# Nanobody substitutions against a CPCC family protein from Serratia entomophila

A lone histidine stood on a helix at the binding site of this target, a CPCC family cysteine-rich protein from Serratia entomophila. The site spanned helices and loops, mixing charged side chains with leucines, isoleucines and tyrosines.

Target sequence: MKIEFTYSEVVDFLSSYNMFSLKPNERTRVLFENGVIDSDDVALAKKQEFNLEIKDAYIISPLIINKYLEHEVEVITGNSIEIIDHKDEDIHGLACNACNYVVFESKEDAFFEVCPVCGWQNDGSDPNDHSSANKTVMHEYIKSMEFKKLISEGEGMYKRVNVPLIP

Starting nanobody (VHH): QVQLVESGGGLVQAGGSLRLSCAASGIPIRVYDMAWYRQDPGKQRALVARITNDGDTLYDDSVKGRFTISRDNAKNTVHLQMNSLKPEDTAVYYCNAVRPLFNLEYWGQGTQVTVSS

In silico complex, binder last:
């Protein structure tokens, strides 16, 4: 039996869990790197006024599928849950040309962006042509140990399509 | 504050075995993917073995059948059982923890493994 939640409830829970889980030195690093505080002083980073900044530094992509998020909740809580909205058919985006995971929300978001799953920078290169941005050919990259490692890490996180639709 | 502490390294003769342990504090490993990496002098760290929070494993081809990664979420530890050791297994071994949803990553300080011929 699965307890039902909305997508919004689950995302808020996971983001809050992460915010509560960060140690003071990690909060300091994130706030300093993001330019929110001028020094890496833990006494500044501990203050409640920065909680929203911390939460916003770890935005969960709307393209991540419910099954992955449901699993993350189950690992934390031990409860089986079901997200009642944000179904796979409601998720729309563009696939990375190298790994075919749907990781970009639009053409504008995909433009020269690095895929969060496989690390390929989507520069519009033909799979058989050398990509200056990636310093290799796409078909050689997808055979590499680095690609295999990254794919195994990201498996089950995003929808995957057989053919990218990026023109 | 988050710490991964490796132990169990040392000197062993070729053909022998070692068991590496990684004790984590400051994070609950049950939500993390855990891994062992090695570093040879003058080279970048290379993946040896990884175990996901679901228990799925991935091994470098050079260690398949000889090394086994395992996790104990209750004790917050990860292990690498290293059997049939060869001199080329000599390296510093590092524990690694990754949480992909939030792009969090932690490293241990490393433990030396030396395999004599």
């Amino acid at each position: 039996m699965k307890i039902e939640f909305t997508y919004s409830e689950v995302v808020d829970f996971l983001s809050s869990y992460n915010m509560f889980s960060l140690k003071p030195n990690e909060r300091t690093r994130v706030l300093f790197e993001n330019g929110v505080i001028d020094s890496d002083d833990v006494a500044l980073a501990k203050k409640q006024e920065f909680n929203l900044e911390i939460k916003d530094a770890y935005i969960i992509s709307p393209l991540i599928i419910n099954k992955y998020l449901e699993h993350e909740v189950e690992v934390i809580t031990g409860n089986s849950i079901e997200i009642i909205d944000h179904k796979d058919e409601d998720i729309h985006g563009l696939a990375c040309n190298a790994c075919n995971y749907v990781v970009f929300e639009s053409k504008e978001d995909a433009f020269f962006e690095v895929c969060p799953v496989c690390g390929w920078q989507n520069d519009g290169s033909d799979p058989n042509d050398h990509s200056s941005a990636n310093k290799t050919v796409m078909h050689e990259y997808i055979k590499s140990m680095e690609f295999k490692k990254l794919i195994s890490e990201g498996e089950g996180m995003y929808k995957r399509v057989n053919v990218p639709l990026i023109p | 504050q988050v710490q991964l502490v490796e132990s169990g390294g040392g000197l062993v003769q070729a053909g022998g075995s070692l068991r590496l342990s990684c004790a984590a504090s400051g994070i609950p490993i049950r939500v993390y993917d855990m891994a062992w990496y090695r570093q040879d002098p003058g080279k970048q760290r290379a993946l040896v073995a990884r175990i996901t929070n679901d228990g799925d494993t991935l091994y470098d081809d050079s260690v398949k059948g000889r090394f086994t990664i395992s996790r104990d979420n209750a004790k917050n530890t990860v292990h690498l059982q290293m059997n049939s050791l060869k001199p080329e297994d000599t390296a510093v071994y590092y524990c690694n923890a990754v949480r992909p949803l939030f792009n969090l990553e932690y490293w241990g300080q490393g433990t030396q493994v030396t395999v004599s011929s």

Residues are numbered sequentially along each chain, with no antibody scheme, making that histidine target H71. Every structure and binding effect described here was computed, and none was measured. Each step altered the best design so far and was judged against it.

## Step 1: Y106N

The CDR3 substitution Y106N was predicted to diminish binding greatly. Binder Y106 had rested against target E26 and hydrogen-bonded to it. Asparagine is shorter and lacks the ring, so it may have served neither role, although the variant could not be placed reliably on the target. The starting design was kept.

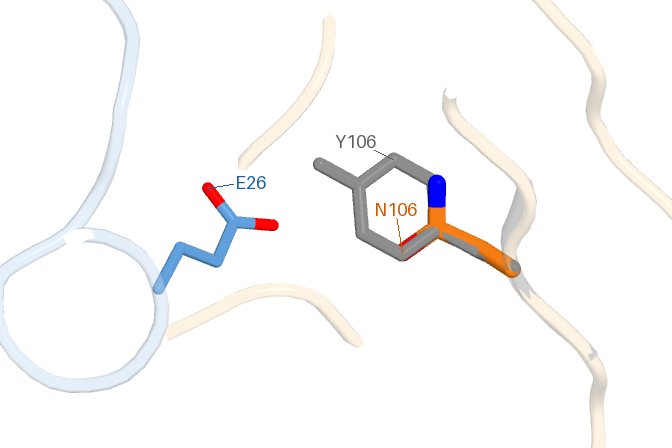
Y106N overlaid on the earlier design's pose near target E26, with the old side chain gray, the new one orange and the target residue blue. Throughout, dashed lines are the polar contacts of just the one model drawn; the text follows the consensus of the predictions, so the two can differ.

## Step 2: D54Y

With D54Y in CDR2, the nanobody was expected to be a stronger binder, and this became the best design so far. Aspartate had only leaned on target H71, whereas tyrosine also hydrogen-bonded to it. A ring bearing a hydroxyl plausibly suited the flat, polar histidine. Binder N53 lost its own bond to H71, while binder V2 and G26 reached target K23 and binder V31 met target I76.

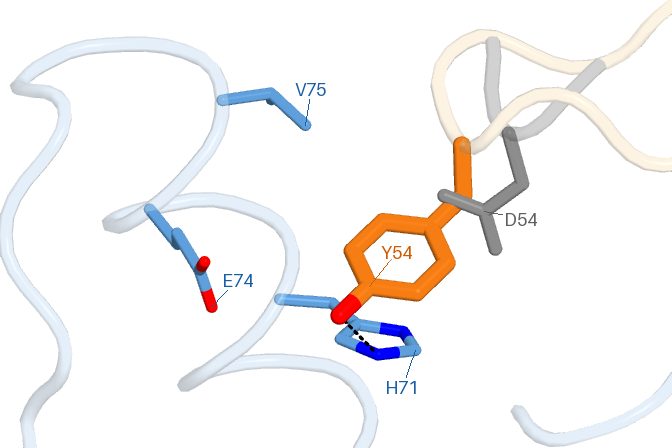
D54Y beside target H71, E74 and V75.

## Step 3: D33S and R99W

Together, D33S in CDR1 and R99W in CDR3 were predicted to boost binding, and both were carried forward. Binder R99 had touched target Y17 and formed a salt bridge with target E72. Tryptophan kept the Y17 contact, hydrogen-bonded to E72 and also covered target N18. Its broad ring, which has an NH donor, may have repaid the lost charge pair. Position 33 had no lasting contact either way, but neither substitution was tested alone.

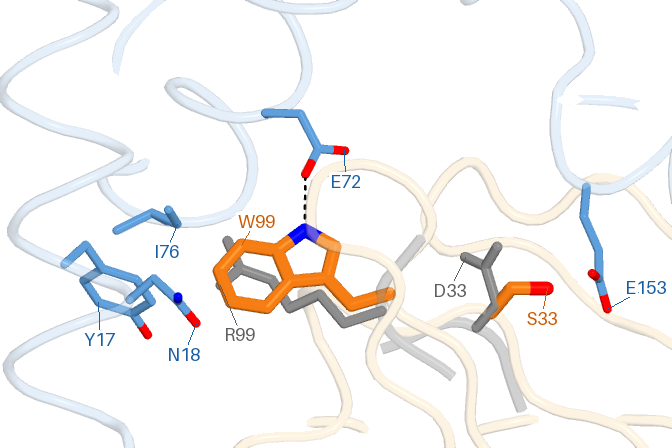
R99W and D33S with target Y17, N18, E72, I76 and E153.

## Step 4: S33Q and Y54L

Combining S33Q with Y54L gave what was expected to be a much weaker binder. Leucine lay against target H71 as tyrosine had, and binder position 33 still made no stable contact. Losing the ring or enlarging residue 33 might have mattered, but the contacts did not explain so large a drop.

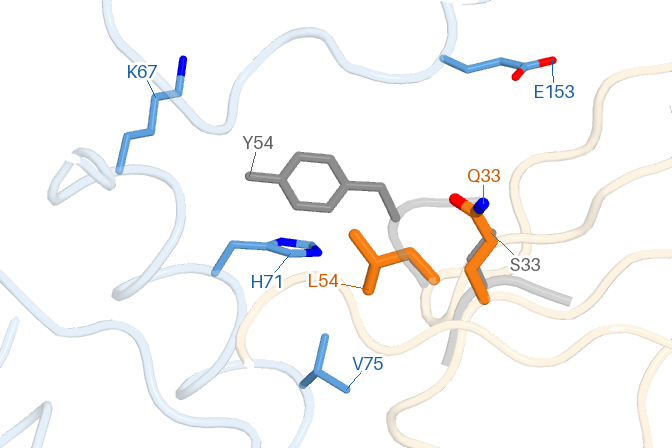
Y54L and S33Q with target K67, H71, V75 and E153.

## Step 5: N53I and Y54Q

The CDR2 pair N53I and Y54Q was predicted to diminish binding. In the best design so far, binder N53 hydrogen-bonded to target H71 and E72. Isoleucine, whose side chain cannot form such bonds, merely touched H71, as did glutamine at 54. The lost bonds were a plausible cause, inseparable here from removal of the tyrosine.

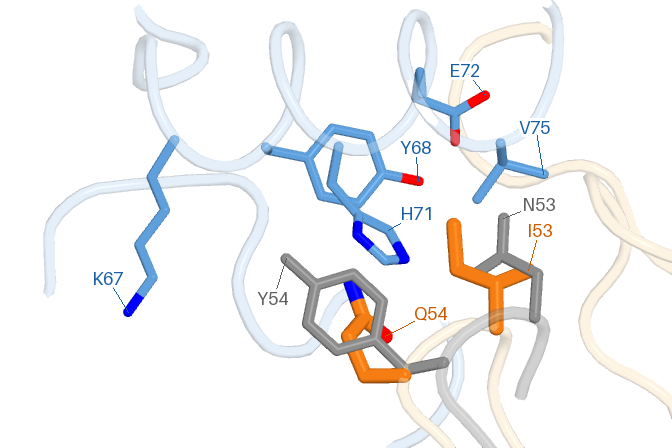
N53I and Y54Q near target Y68, H71, E72 and V75.

## Step 6: T52I and F102R

A much weaker binder was expected from T52I in CDR2 with F102R in CDR3. Binder F102 had nestled among target L14, S15, N18, Y58 and I60. Arginine hydrogen-bonded to N18 and still touched Y58, but left the others, suggesting that a charge fitted this partly hydrophobic pocket poorly. Contacts also shifted elsewhere. Binder residue 52 had no steady partner before or after, though its substitution could have contributed.

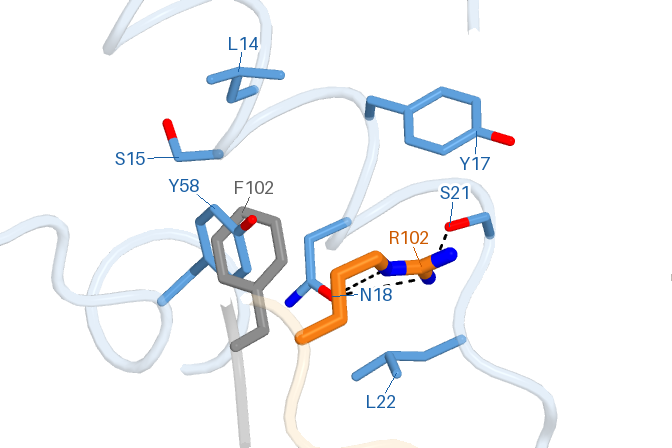
F102R among target L14, S15, N18 and Y58.

## Step 7: N96R

On its own, N96R at the base of CDR3 was predicted to diminish binding. Asparagine had made no consistent contact, while arginine formed a salt bridge with target E153, and binder N53 picked up target V75. These gains did not explain the result. A salt bridge does not always repay the cost of stripping water from its charges.

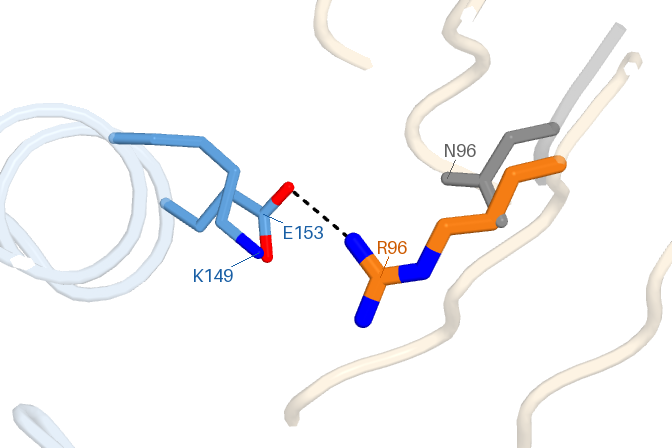
N96R near target K149 and E153.

## Step 8: T52W

The T52W variant was expected to be a weaker binder. Tryptophan reached target S152, which threonine had not, but binder R50 lost its hydrogen bond to that serine and binder L47 parted from target K149. The bulky ring may have displaced useful contacts, despite gains that included a salt bridge from binder R50 to target E153.

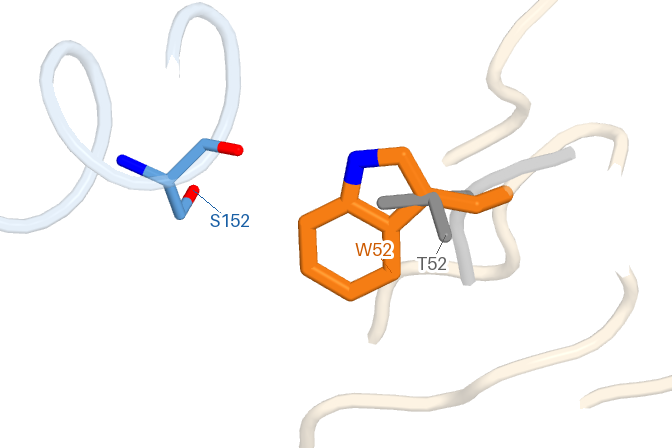
T52W beside target S152.

## Step 9: Y54F and N96K

Pairing Y54F with N96K was predicted to diminish binding. Phenylalanine stayed against target H71 and added target V75, lysine found no steady partner, and binder R50 let go of target S152. Given step 7, a long cation at 96 was a reasonable suspect, but the missing tyrosine hydroxyl could also have counted.

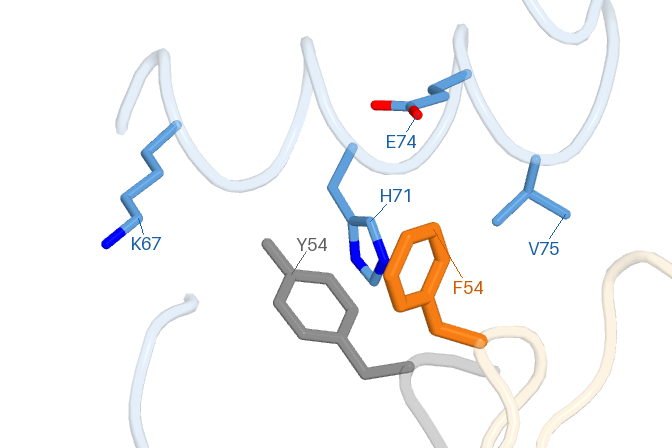
Y54F with target K67, H71, E74 and V75.

## Step 10: L101S and F102Y

The CDR3 substitutions L101S and F102Y were predicted to diminish binding sharply. Binder L101 had fitted against target L14, I60, Y68 and E72, sharing L14 and I60 with binder F102. Both replacements added hydroxyls to this greasy cluster, and serine also removed bulk. That may have undermined it, but there was no trustworthy model of the complex to check.

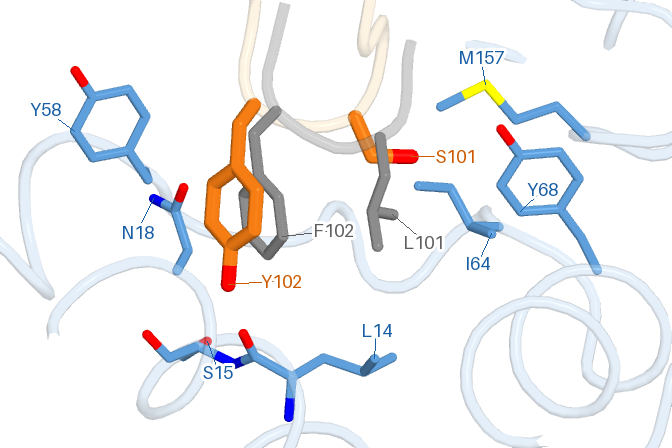
F102Y and L101S overlaid on the earlier design's pose, with target L14, N18, Y58 and Y68.

## Step 11: S33T

After S33T in CDR1, the nanobody was expected to be a weaker binder. Neither side chain held a stable target contact, though binder R50 stopped resting on target S152. The added methyl group may have acted indirectly, by nudging its neighbours.

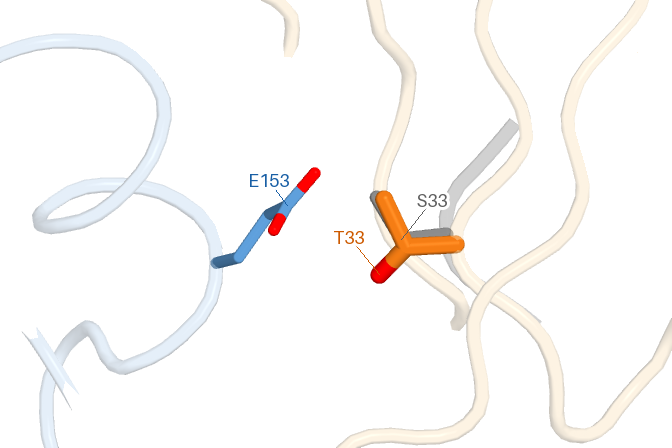
S33T near target E153.

## Step 12: L104H

In CDR3, L104H was predicted to boost binding, and it joined D33S, D54Y and R99W in the best design so far. Leucine had lain against target L22 and Y58. Histidine gave up L22, kept Y58 and hydrogen-bonded to target N18, while the backbone of binder G26 regained a bond to target K23. A polar ring seemed to suit this spot between an aromatic side chain and an amide.

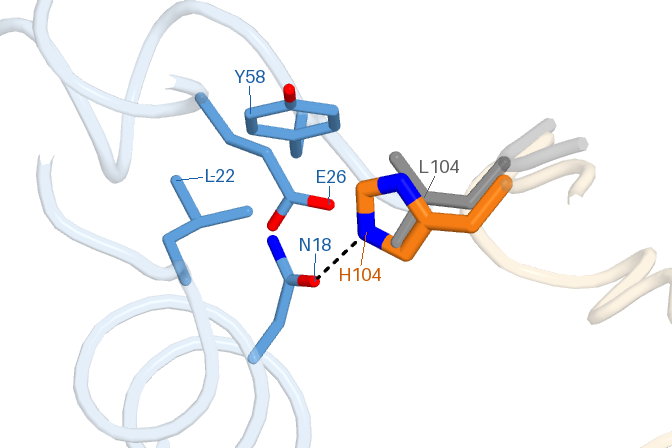
L104H with target N18, L22, E26 and Y58.

## Step 13: V31P and H104L

Introducing V31P in CDR1 alongside the reversal H104L was expected to make a much weaker binder. The restored leucine held neither target N18 nor Y58. Binder residue 31 moved from target I76 to V75, and binder W99 traded target N18 for I76. Step 12 suggested that the reversal bore some of the cost, and proline may have added more by constraining CDR1.

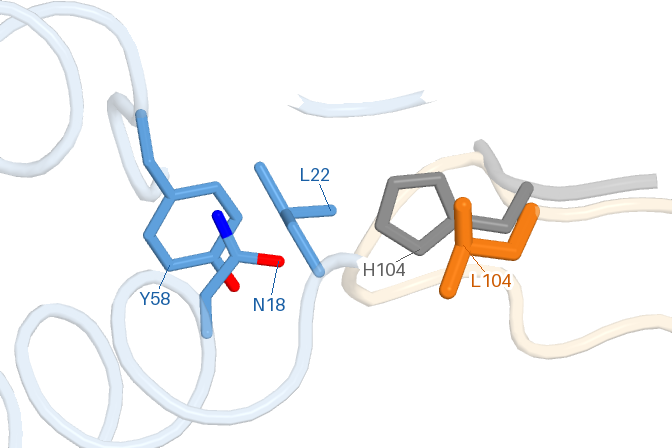
H104L near target N18, L22 and Y58.

## Step 14: P28D and L58D

The combination of P28D in CDR1 and L58D in CDR2 was predicted to leave binding about unchanged, and was not kept. Binder residue 28 only grazed target Y17 in either form. Binder residue 58 exchanged contact with target K148 for a hydrogen bond to target S152. Elsewhere, a bond to the backbone of target I76 appeared and one to target K23 vanished, so gains and losses may have cancelled.

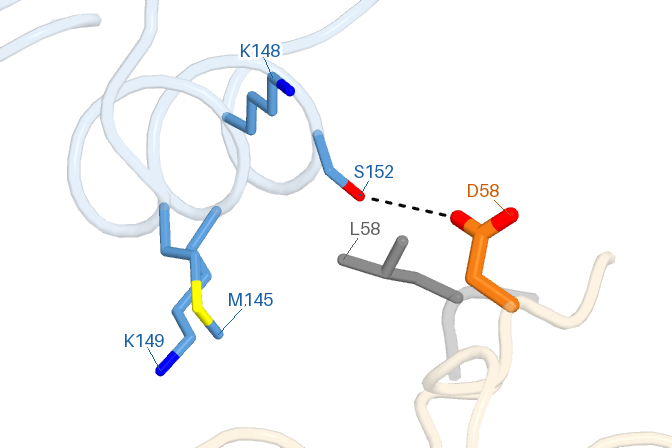
L58D with target M145, K148, K149 and S152.

## Step 15: Y54K and F102L

With Y54K and F102L, the design was expected to be a far weaker binder. The pair removed one aromatic ring from target H71 and another from the pocket lined by target L14, Y58 and I60. Leucine may have been too small for that pocket, but the variant's placement was uncertain and neither substitution was isolated.

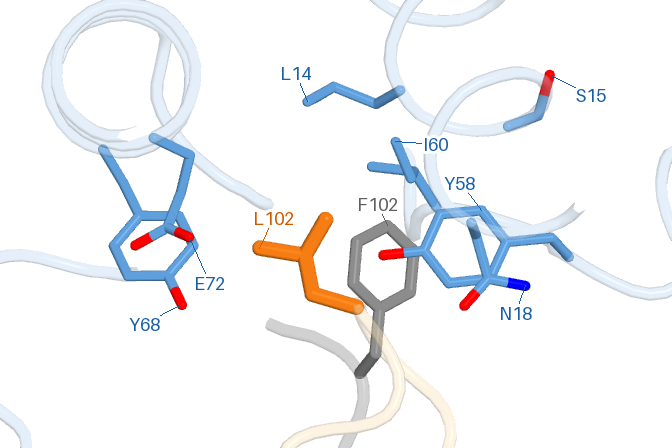
F102L among target L14, S15, N18, Y58 and I60.

## Step 16: R50K

Predicted binding hardly moved with R50K in CDR2, so arginine stayed. Lysine still lay against target E153 but lacked arginine's salt bridge to it, which suggested that the bridge contributed little.

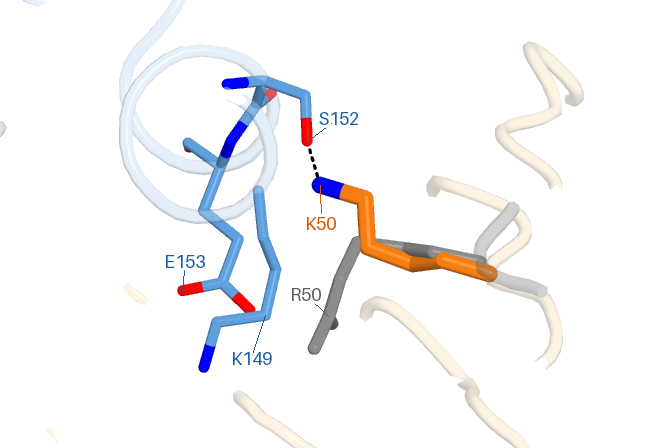
R50K beside target K149, S152 and E153.

## Step 17: L58Q

The L58Q variant was expected to bind about as well as the best design so far, and was not adopted. Leucine had rested on target K148, whereas glutamine just brushed target S152, and binder G26 lost its bond to target K23. As in step 14, binder position 58 appeared tolerant of polar side chains.

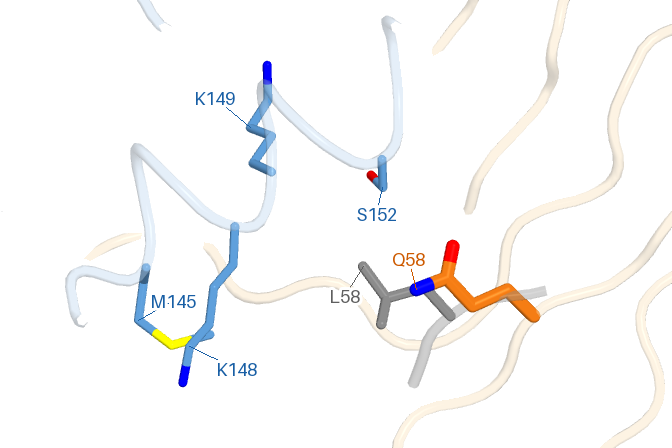
L58Q with target M145, K148, K149 and S152.

## The final design

The best design overall came from step 12 and carried D33S, D54Y, R99W and L104H. It was expected to be a much stronger binder than the starting nanobody, and its interface was modelled with confidence.

Final sequence: QVQLVESGGGLVQAGGSLRLSCAASGIPIRVYSMAWYRQDPGKQRALVARITNYGDTLYDDSVKGRFTISRDNAKNTVHLQMNSLKPEDTAVYYCNAVWPLFNHEYWGQGTQVTVSS

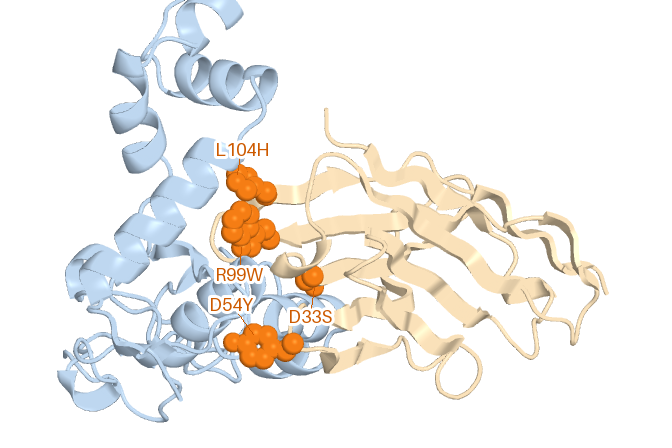
The whole final complex, with the target pale blue, the binder pale orange and side chains that differ from the start as orange spheres.

## What this target wanted from a binder

The predictions favored an interface built on CDR3. Hydrophobic L101 and aromatic F102 covered the patch around target L14 and I60. Around them stood rings able to hydrogen-bond: binder W99 to target E72, binder H104 to target N18, and binder Y106 to target E26. In CDR2, the favored arrangement placed a tyrosine at 54 against target H71, with polar N53 bonding to target E72.

The predictions disfavored enlarging binder S33, placing bulky hydrophobic residues at 52, putting long cations at 96 and shortening Y106 to asparagine. Every variant that replaced L101 or F102 was predicted to bind far more weakly, although each carried two substitutions. Binder positions 50 and 58 tolerated the replacements tried, and a salt bridge to target E153 brought no clear predicted advantage.